Q: The target is a TetR/AcrR family transcriptional regulator from Pseudomonadota.

Target sequence: MRMPSQNASESAKAAIRAPQRQRGRERVAALLKAGEVVFAEKGFDAATMTEIAAQAKASIGSLYQFFPTKELLADALQTVNGEALSRMLEALGQKSERLTPTELLDCLFQDLSAFLIAHPSFVTLADRPAADKAQKTERRNRMRSQIATLLSRTNPPLPRERADVMAVIILHLMRVSVAVSGETDLPIRDAVLRDLRAMLVRQINEP

Starting nanobody, numbered sequentially: QVQLQESGGGLVQPGGSLRLSCAASGTGSNFLYAGWYRQAPGKERELVASIIFDIVTNYAESVEGRFTISRDNVKNTLYLQMNSLKPEDTAMYYCRDNNTGSWGQGTQVTVSS

Folding the sequences together gives this model.
């Protein structure tokens, strides 16, 4: 019986692990996508791990292998959503120097609206208590910093102090706008949304 | 019961590099959802970097472009490569396996001339 050398054995183990790593990544991606669908439809509290596993066409045991709790799955999903948002803001940053503050606000609203459609669990998960408070804090601070940087690089640029304030306001008002958009029984909904946007435009142009 | 142990900290001059390692002893830790955190004196513990099964990495803005998180599932080890170190990176660094909730004991990183 031939014993493989240590170098050959480690190379063989590495080669075997490459397909296993890809299958694991695909399973995790499918579980995260399923979680997003269920959280967006039912909210965090009503969603169950059994429903998420079924949505992913996975066993409940397979789901628990990767995410032991609903809270941890939600935190992981919100980290994925936060990275996608960060990439969107970076892309907008490539053109912010060519935009006035009002034009940047228009682009930001359009891009944030598209982001929320593509990542429907983002708002649902934003306000719940996080299992990892440091990750939630970092995500919030990063979003605020990136938006402030966009605003401070427009033409003309906002002073950094004003950009910092506006970034916080914009993120809160986007959440308010999402909430108002969902009020199907509100006859003045469009007027409220229009006025919220007008408030931001006035504020961004304030000295 | 999982115990995590960081290593690779130390004293380094500004502009230098360090590589932190986090090894798990016991069973149950796989670093599929894991991160590096730091705490400077008088400050709250903050996220430095996190990783989800090699699909997504996330970095604090203050370390973006300078630090790289990675894992080696063969060695069951989480890494943080730290380049272009600055005095404000001085802190106790902790690893966490977020799925188990386990924390390491910490390794000191000190950046000073």
């Amino acid at each position: 019986m031939r014993m493989p050398s240590q170098n050959a054995s480690e190379s063989a183990k590495a080669a075997i692990r490459a397909p296993q790593r890809q299958r694991g990544r695909e399973r995790v991606a499918a579980l995260l996508k399923a979680g997003e669908v269920v959280f967006a439809e039912k909210g965090f509290d009503a969603a169950t791990m059994t429903e998420i596993a079924a949505q992913a066409k996975a066993s409940i045991g397979s789901l628990y292998q990767f995410f032991p709790t609903k809270e941890l799955l939600a935190d992981a999903l919100q980290t994925v959503n936060g990275e996608a948002l960060s990439r969107m803001l970076e892309a907008l940053g490539q053109k912010s120097e060519r935009l006035t503050p009002t034009e940047l606000l228009d682009c930001l609203f359009q891009d944030l609206s598209a982001f929320l459609i593509a990542h429907p669990s983002f708002v649902t998960l934003a306000d719940r208590p996080a299992a990892d408070k440091a990750q939630k804090t970092e995500r919030r601070n990063r979003m605020r910093s990136q938006i402030a940087t966009l605003l401070s690089r427009t033409n003309p640029p906002l002073p950094r102090e004003r950009a910092d304030v506006m970034a916080v306001i914009i993120l809160h008002l986007m959440r308010v706008s999402v909430a108002v958009s969902g009020e199907t029984d509100l006859p003045i909904r469009d007027a409220v949304l229009r006025d919220l946007r007008a408030m931001l435009v006035r504020q961004i142009n304030e000295p | 019961q999982v115990q995590l142990q960081e290593s690779g900290g130390g004293l380094v001059q500004p502009g230098g590099s360090l590589r932190l390692s986090c090894a798990a002893s016991g069973t149950g830790s796989n670093f599929l959802y894991a991160g590096w955190y730091r705490q400077a004196p008088g400050k709250e513990r903050e996220l430095v970097a996190s990783i989800i099964f090699d699909i997504v990495t996330n970095y604090a803005e203050s370390v973006e472009g300078r630090f790289t998180i990675s894992r080696d599932n063969v060695k069951n080890t989480l890494y943080l490569q730290m380049n272009s170190l600055k005095p404000e990176d001085t802190a106790m660094y902790y690893c966490r396996d977020n799925n188990t909730g386990s924390w390491g004991q910490g390794t000191q990183v000190t950046v000073s001339s």

A: All structures and outcomes here are computed, not measured, so real binding may differ.

Q: The first trial changes the binder's isoleucine 52 to valine in CDR2. Ile52 rests against the target's Ala76 and Thr79. What happens?

A: Computed binding goes up, making this the current lead. Val52 touches target Thr79 and Val80, and binder Phe53 trades Gly24 for Phe67. The smaller side chain may let the loop settle better.

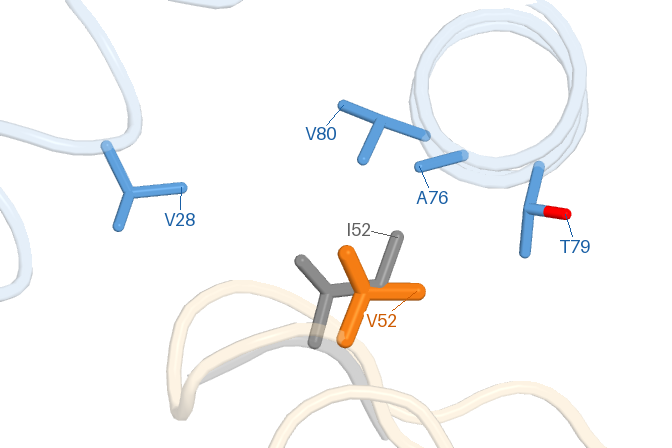
Isoleucine 52 to valine near target Ala76, Thr79 and Val80, with the old side chain gray, the new orange and target residues blue. In every panel, a dashed line is a polar contact in that particular model; some don't hold up in repeat predictions, and the text doesn't count them.

Q: What about tyrosine 59 to arginine? This CDR2 tyrosine only grazes target Glu138 and Arg142.

A: That is predicted to weaken binding, so Tyr59 stays. Arg59 makes a backbone hydrogen bond to Arg142, but bringing positive charges together may be costly.

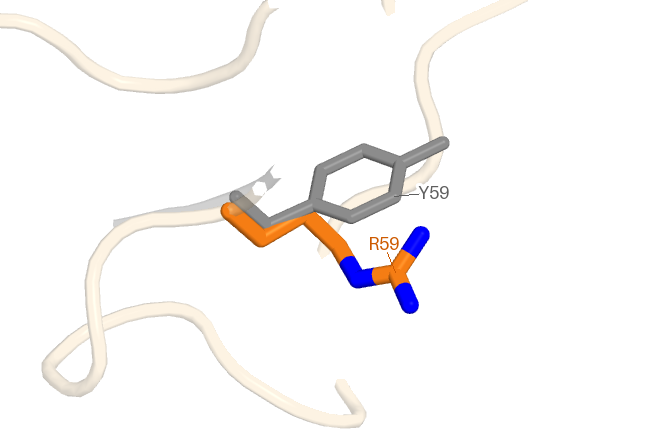
Tyrosine 59 to arginine, with no target residue close enough to draw.

Q: And valine 52 to isoleucine with phenylalanine 53 to leucine? Val52 meets target Thr79 and Val80; Phe53 meets Val28, Phe66 and Phe67.

A: Computed binding drops sharply, with no reliable placement of the nanobody, and both are discarded. Losing a ring beside the target's phenylalanines may hurt, though Ile52 has already fared worse than valine.

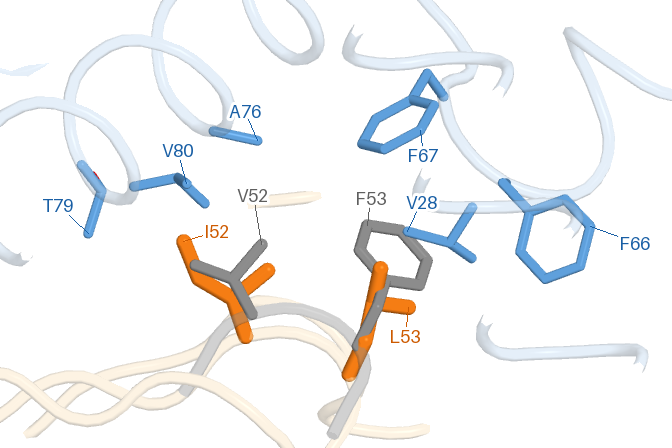
Valine 52 to isoleucine and phenylalanine 53 to leucine, near target Val28, Phe66, Phe67 and Thr79.

Q: Take phenylalanine 53 to tyrosine, against that same Val28, Phe66 and Phe67 patch.

A: It is predicted to strengthen binding greatly and becomes the current lead. Tyr53 keeps those contacts and hydrogen-bonds to Phe66's backbone, while binder Ile55 reaches Val80. The added hydroxyl probably anchors a ring that already fits.

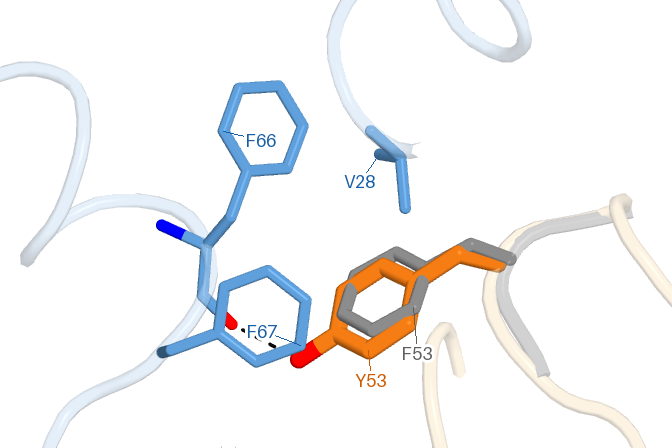
Phenylalanine 53 to tyrosine, with target Val28, Phe66 and Phe67.

Q: How does valine 56 to methionine fare? In CDR2, Val56 lies against target Val80 and Glu83.

A: Computed binding goes down, and Val56 remains. Methionine additionally reaches Thr79, but binder Val52 and Ile55 lose Val80, and Ile55 loses Ala29. The longer chain seems to displace its neighbors.

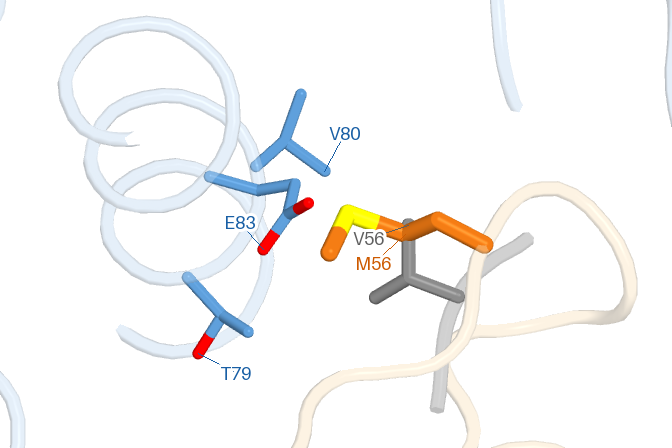
Valine 56 to methionine, with target Thr79, Val80 and Glu83.

Q: What about tyrosine 33 to proline with asparagine 58 to aspartate? CDR1's Tyr33 touches target Asp75 and Ala76 and hydrogen-bonds to Gln135. CDR2's Asn58 skims Thr79, Glu83, Glu138 and Arg142.

A: The pair is predicted to weaken binding severely, leaving the complex uncertain, and is rejected. Proline removes the ring and hydroxyl, while aspartate puts negative charge near glutamates; either could be responsible.

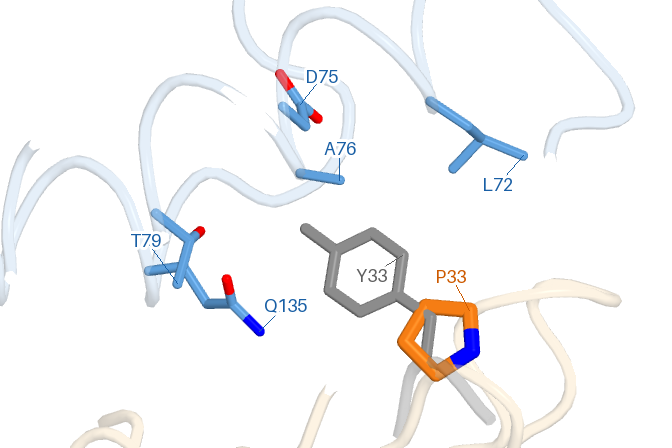
Tyrosine 33 to proline, overlaid on the earlier pose near target Asp75, Ala76 and Gln135.

Q: And isoleucine 55 to valine? This CDR2 residue contacts target Val28, Ala29 and Val80.

A: Computed binding falls, so Ile55 stays. Valine retains only Val28, apparently too short to span this hydrophobic patch.

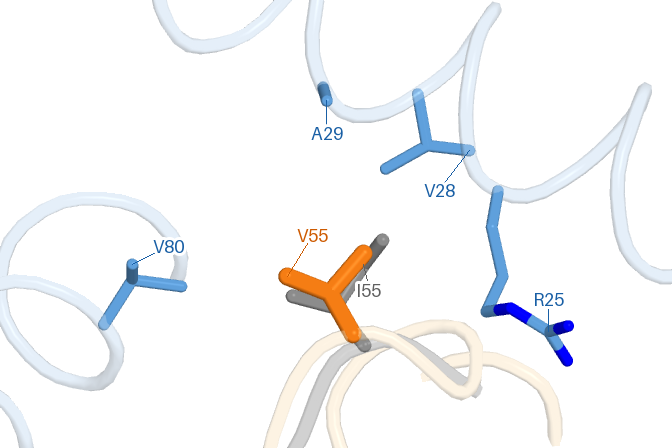
Isoleucine 55 to valine, with target Val28, Ala29 and Val80.

Q: Consider asparagine 58 to arginine, where Asn58 just brushes target Thr79, Glu83, Glu138 and Arg142.

A: Computed binding goes up, and Arg58 joins the current lead. It forms salt bridges with Glu83 and Glu138, hydrogen-bonds to Ser86 and Gly82's backbone, and lies along Thr79. Its reach and charge apparently outweigh repulsion from nearby Arg142.

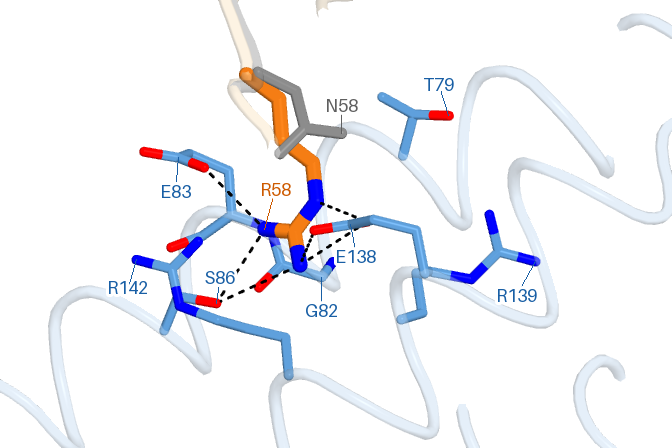
Asparagine 58 to arginine, with target Gly82, Glu83, Ser86, Glu138 and Arg142.

Q: What of tyrosine 33 to phenylalanine with tyrosine 59 to tryptophan? Tyr33 now hydrogen-bonds to target Ala76's backbone as well as Gln135, and Tyr59's backbone bonds to Arg142.

A: Computed binding plunges and no dependable pose emerges, so both tyrosines stay. The missing hydroxyl or tryptophan's bulk could explain it; this trial cannot separate them.

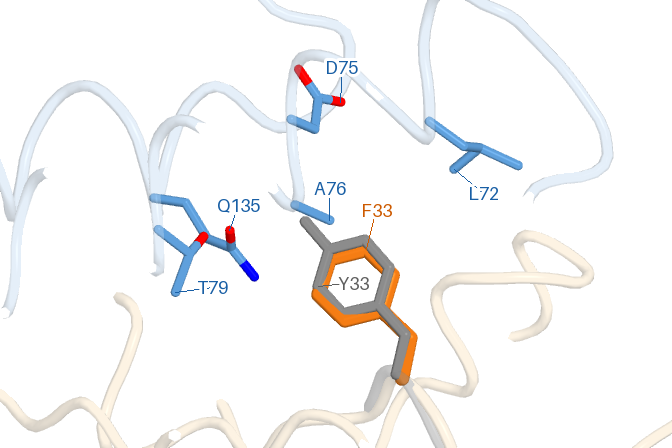
Tyrosine 33 to phenylalanine, overlaid on the earlier pose near target Asp75, Ala76 and Gln135.

Q: How about leucine 32 to tryptophan in CDR1 with glycine 101 to asparagine in CDR3? Neither consistently touches the target in the current lead.

A: Together they are predicted to strengthen binding, and both are carried forward. Trp32 rests on target Phe66, while Asn101 makes no lasting contact. Aromatic packing may outweigh lost links to target Arg87 and Asp132, but neither substitution is tested alone.

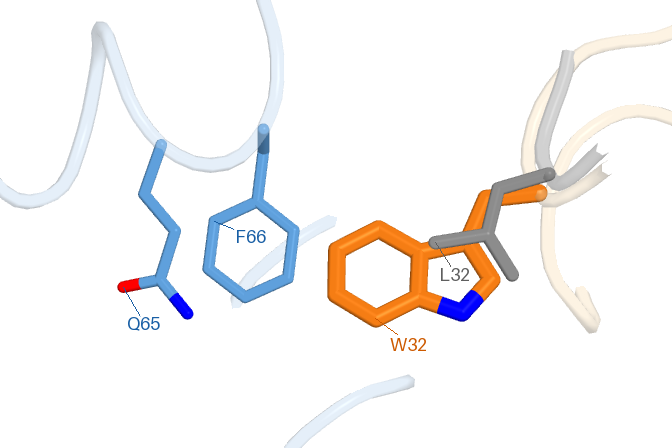
Leucine 32 to tryptophan, with target Gln65 and Phe66.

Q: And tyrosine 53 to valine with arginine 58 to glutamine? Tyr53 sits on target Val28, Phe66 and Phe67; Arg58 bridges Glu83 and Glu138.

A: Computed binding goes down steeply, and neither is kept. Val53 has no stable contact, and Gln58 touches only Thr79. Losing the ring and the salt bridges may both contribute.

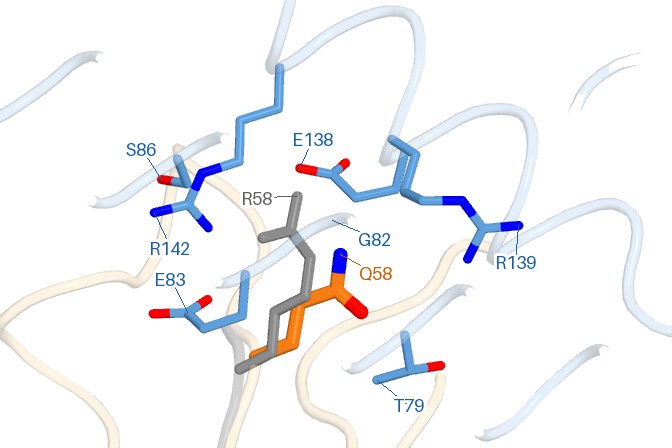
Arginine 58 to glutamine, with target Thr79, Glu83 and Glu138.

Q: What about isoleucine 55 to tryptophan? Ile55 now nestles among target Arg25, Val28, Ala29, Leu32 and Val80.

A: This is predicted to weaken binding greatly, so isoleucine remains. Trp55 loses Val28 and Leu32, and binder Tyr33 hydrogen-bonds to Thr79 instead of Ala76. With valine also worse, the pocket seems selective for size.

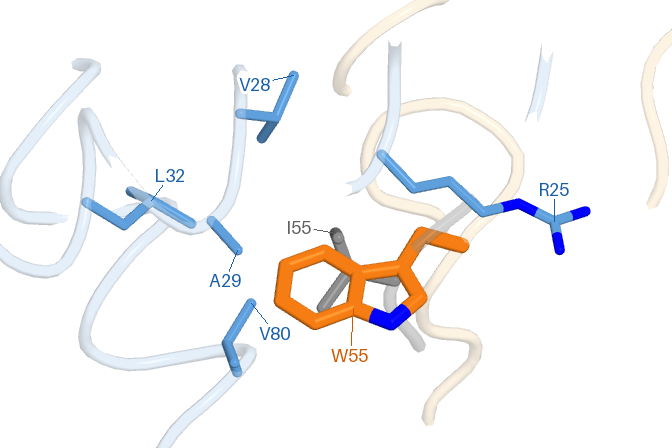
Isoleucine 55 to tryptophan, with target Arg25, Val28, Ala29, Leu32 and Val80.

Q: Take tyrosine 53 to phenylalanine with aspartate 54 to tyrosine. Tyr53 hydrogen-bonds to target Phe66's backbone, and Asp54 lies against Arg25.

A: Computed binding falls heavily, the pose becomes doubtful, and both are dropped. Phe53 undoes an earlier gain, and replacing an acid with a bulky ring beside Arg25 may add to the loss.

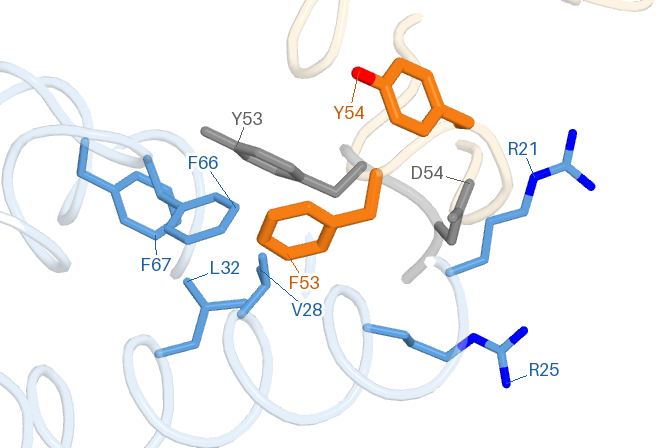
Tyrosine 53 to phenylalanine and aspartate 54 to tyrosine, overlaid on the earlier pose near target Arg25, Val28, Phe66 and Phe67.

Q: And tyrosine 33 to arginine? Tyr33 covers target Leu72, Asp75 and Ala76, hydrogen-bonding to Ala76 and Gln135.

A: It is predicted to weaken binding drastically, with no trustworthy pose, so Tyr33 stays. Despite nearby Asp75, a flexible, charged chain probably cannot replace the ring and hydroxyl.

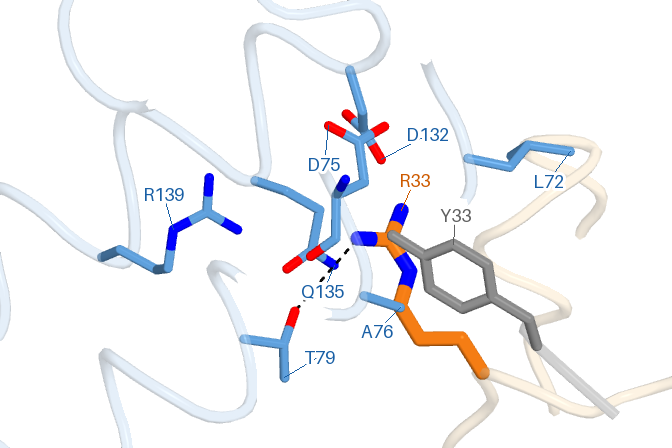
Tyrosine 33 to arginine, with target Leu72, Asp75, Ala76 and Gln135.

Q: How does tyrosine 53 to leucine fare? Tyr53 touches target Val28, Phe66 and Phe67, with its hydrogen bond to Phe66.

A: Computed binding goes far down, and Tyr53 is retained. Leucine reaches only Val28, suggesting that hydrophobicity alone is insufficient here.

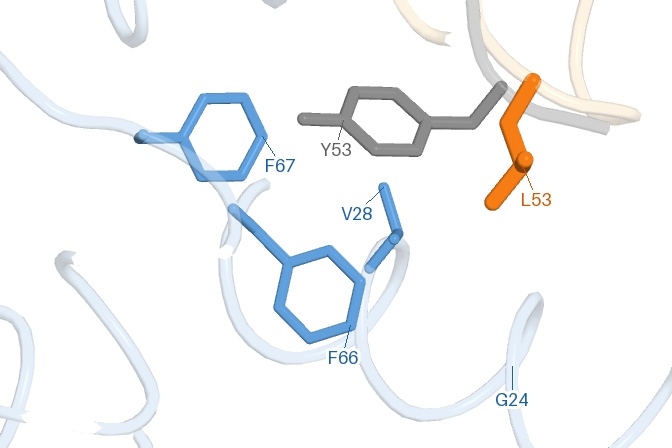
Tyrosine 53 to leucine, with target Val28, Phe66 and Phe67.

Q: Which design is best overall?

A: The current lead, with Trp32, Val52, Tyr53, Arg58 and Asn101. It has a confidently modelled interface and is predicted to bind far better than the starting nanobody.

Its sequence: QVQLQESGGGLVQPGGSLRLSCAASGTGSNFWYAGWYRQAPGKERELVASIVYDIVTRYAESVEGRFTISRDNVKNTLYLQMNSLKPEDTAMYYCRDNNTNSWGQGTQVTVSS

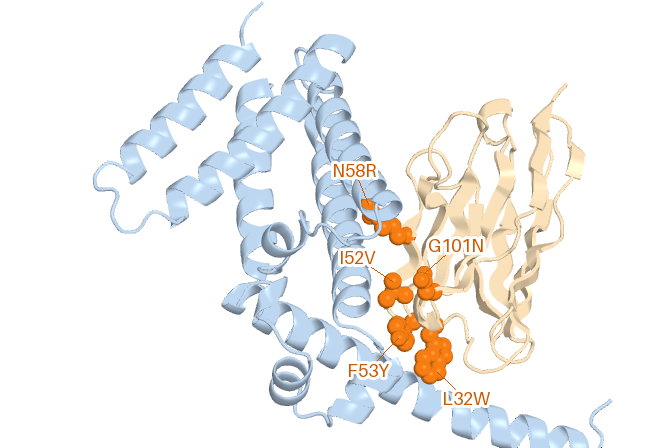
The final complex, with the target pale blue, the binder pale orange and side chains differing from the start as orange spheres.

Q: What does this target want from a binder?

A: The predictions favor hydroxyl-bearing rings: Tyr53 against target Val28, Phe66 and Phe67, and Tyr33 between Ala76 and Gln135. They favor compact valines at binder positions 52 and 56 along the Thr79 to Glu83 helix, isoleucine at 55 in the hydrophobic pocket, and a long, positive Arg58 between target Glu83 and Glu138. Trp32 on Phe66 may help, though its evidence is shared with Asn101. Binder Tyr37, Leu47, Arg96 and Asn99 also contact the target, but remain untested.

The predictions discourage replacing Tyr33 or Tyr53, shrinking or enlarging Ile55, lengthening Val52 or Val56, and placing arginine at 59 beside target Arg142.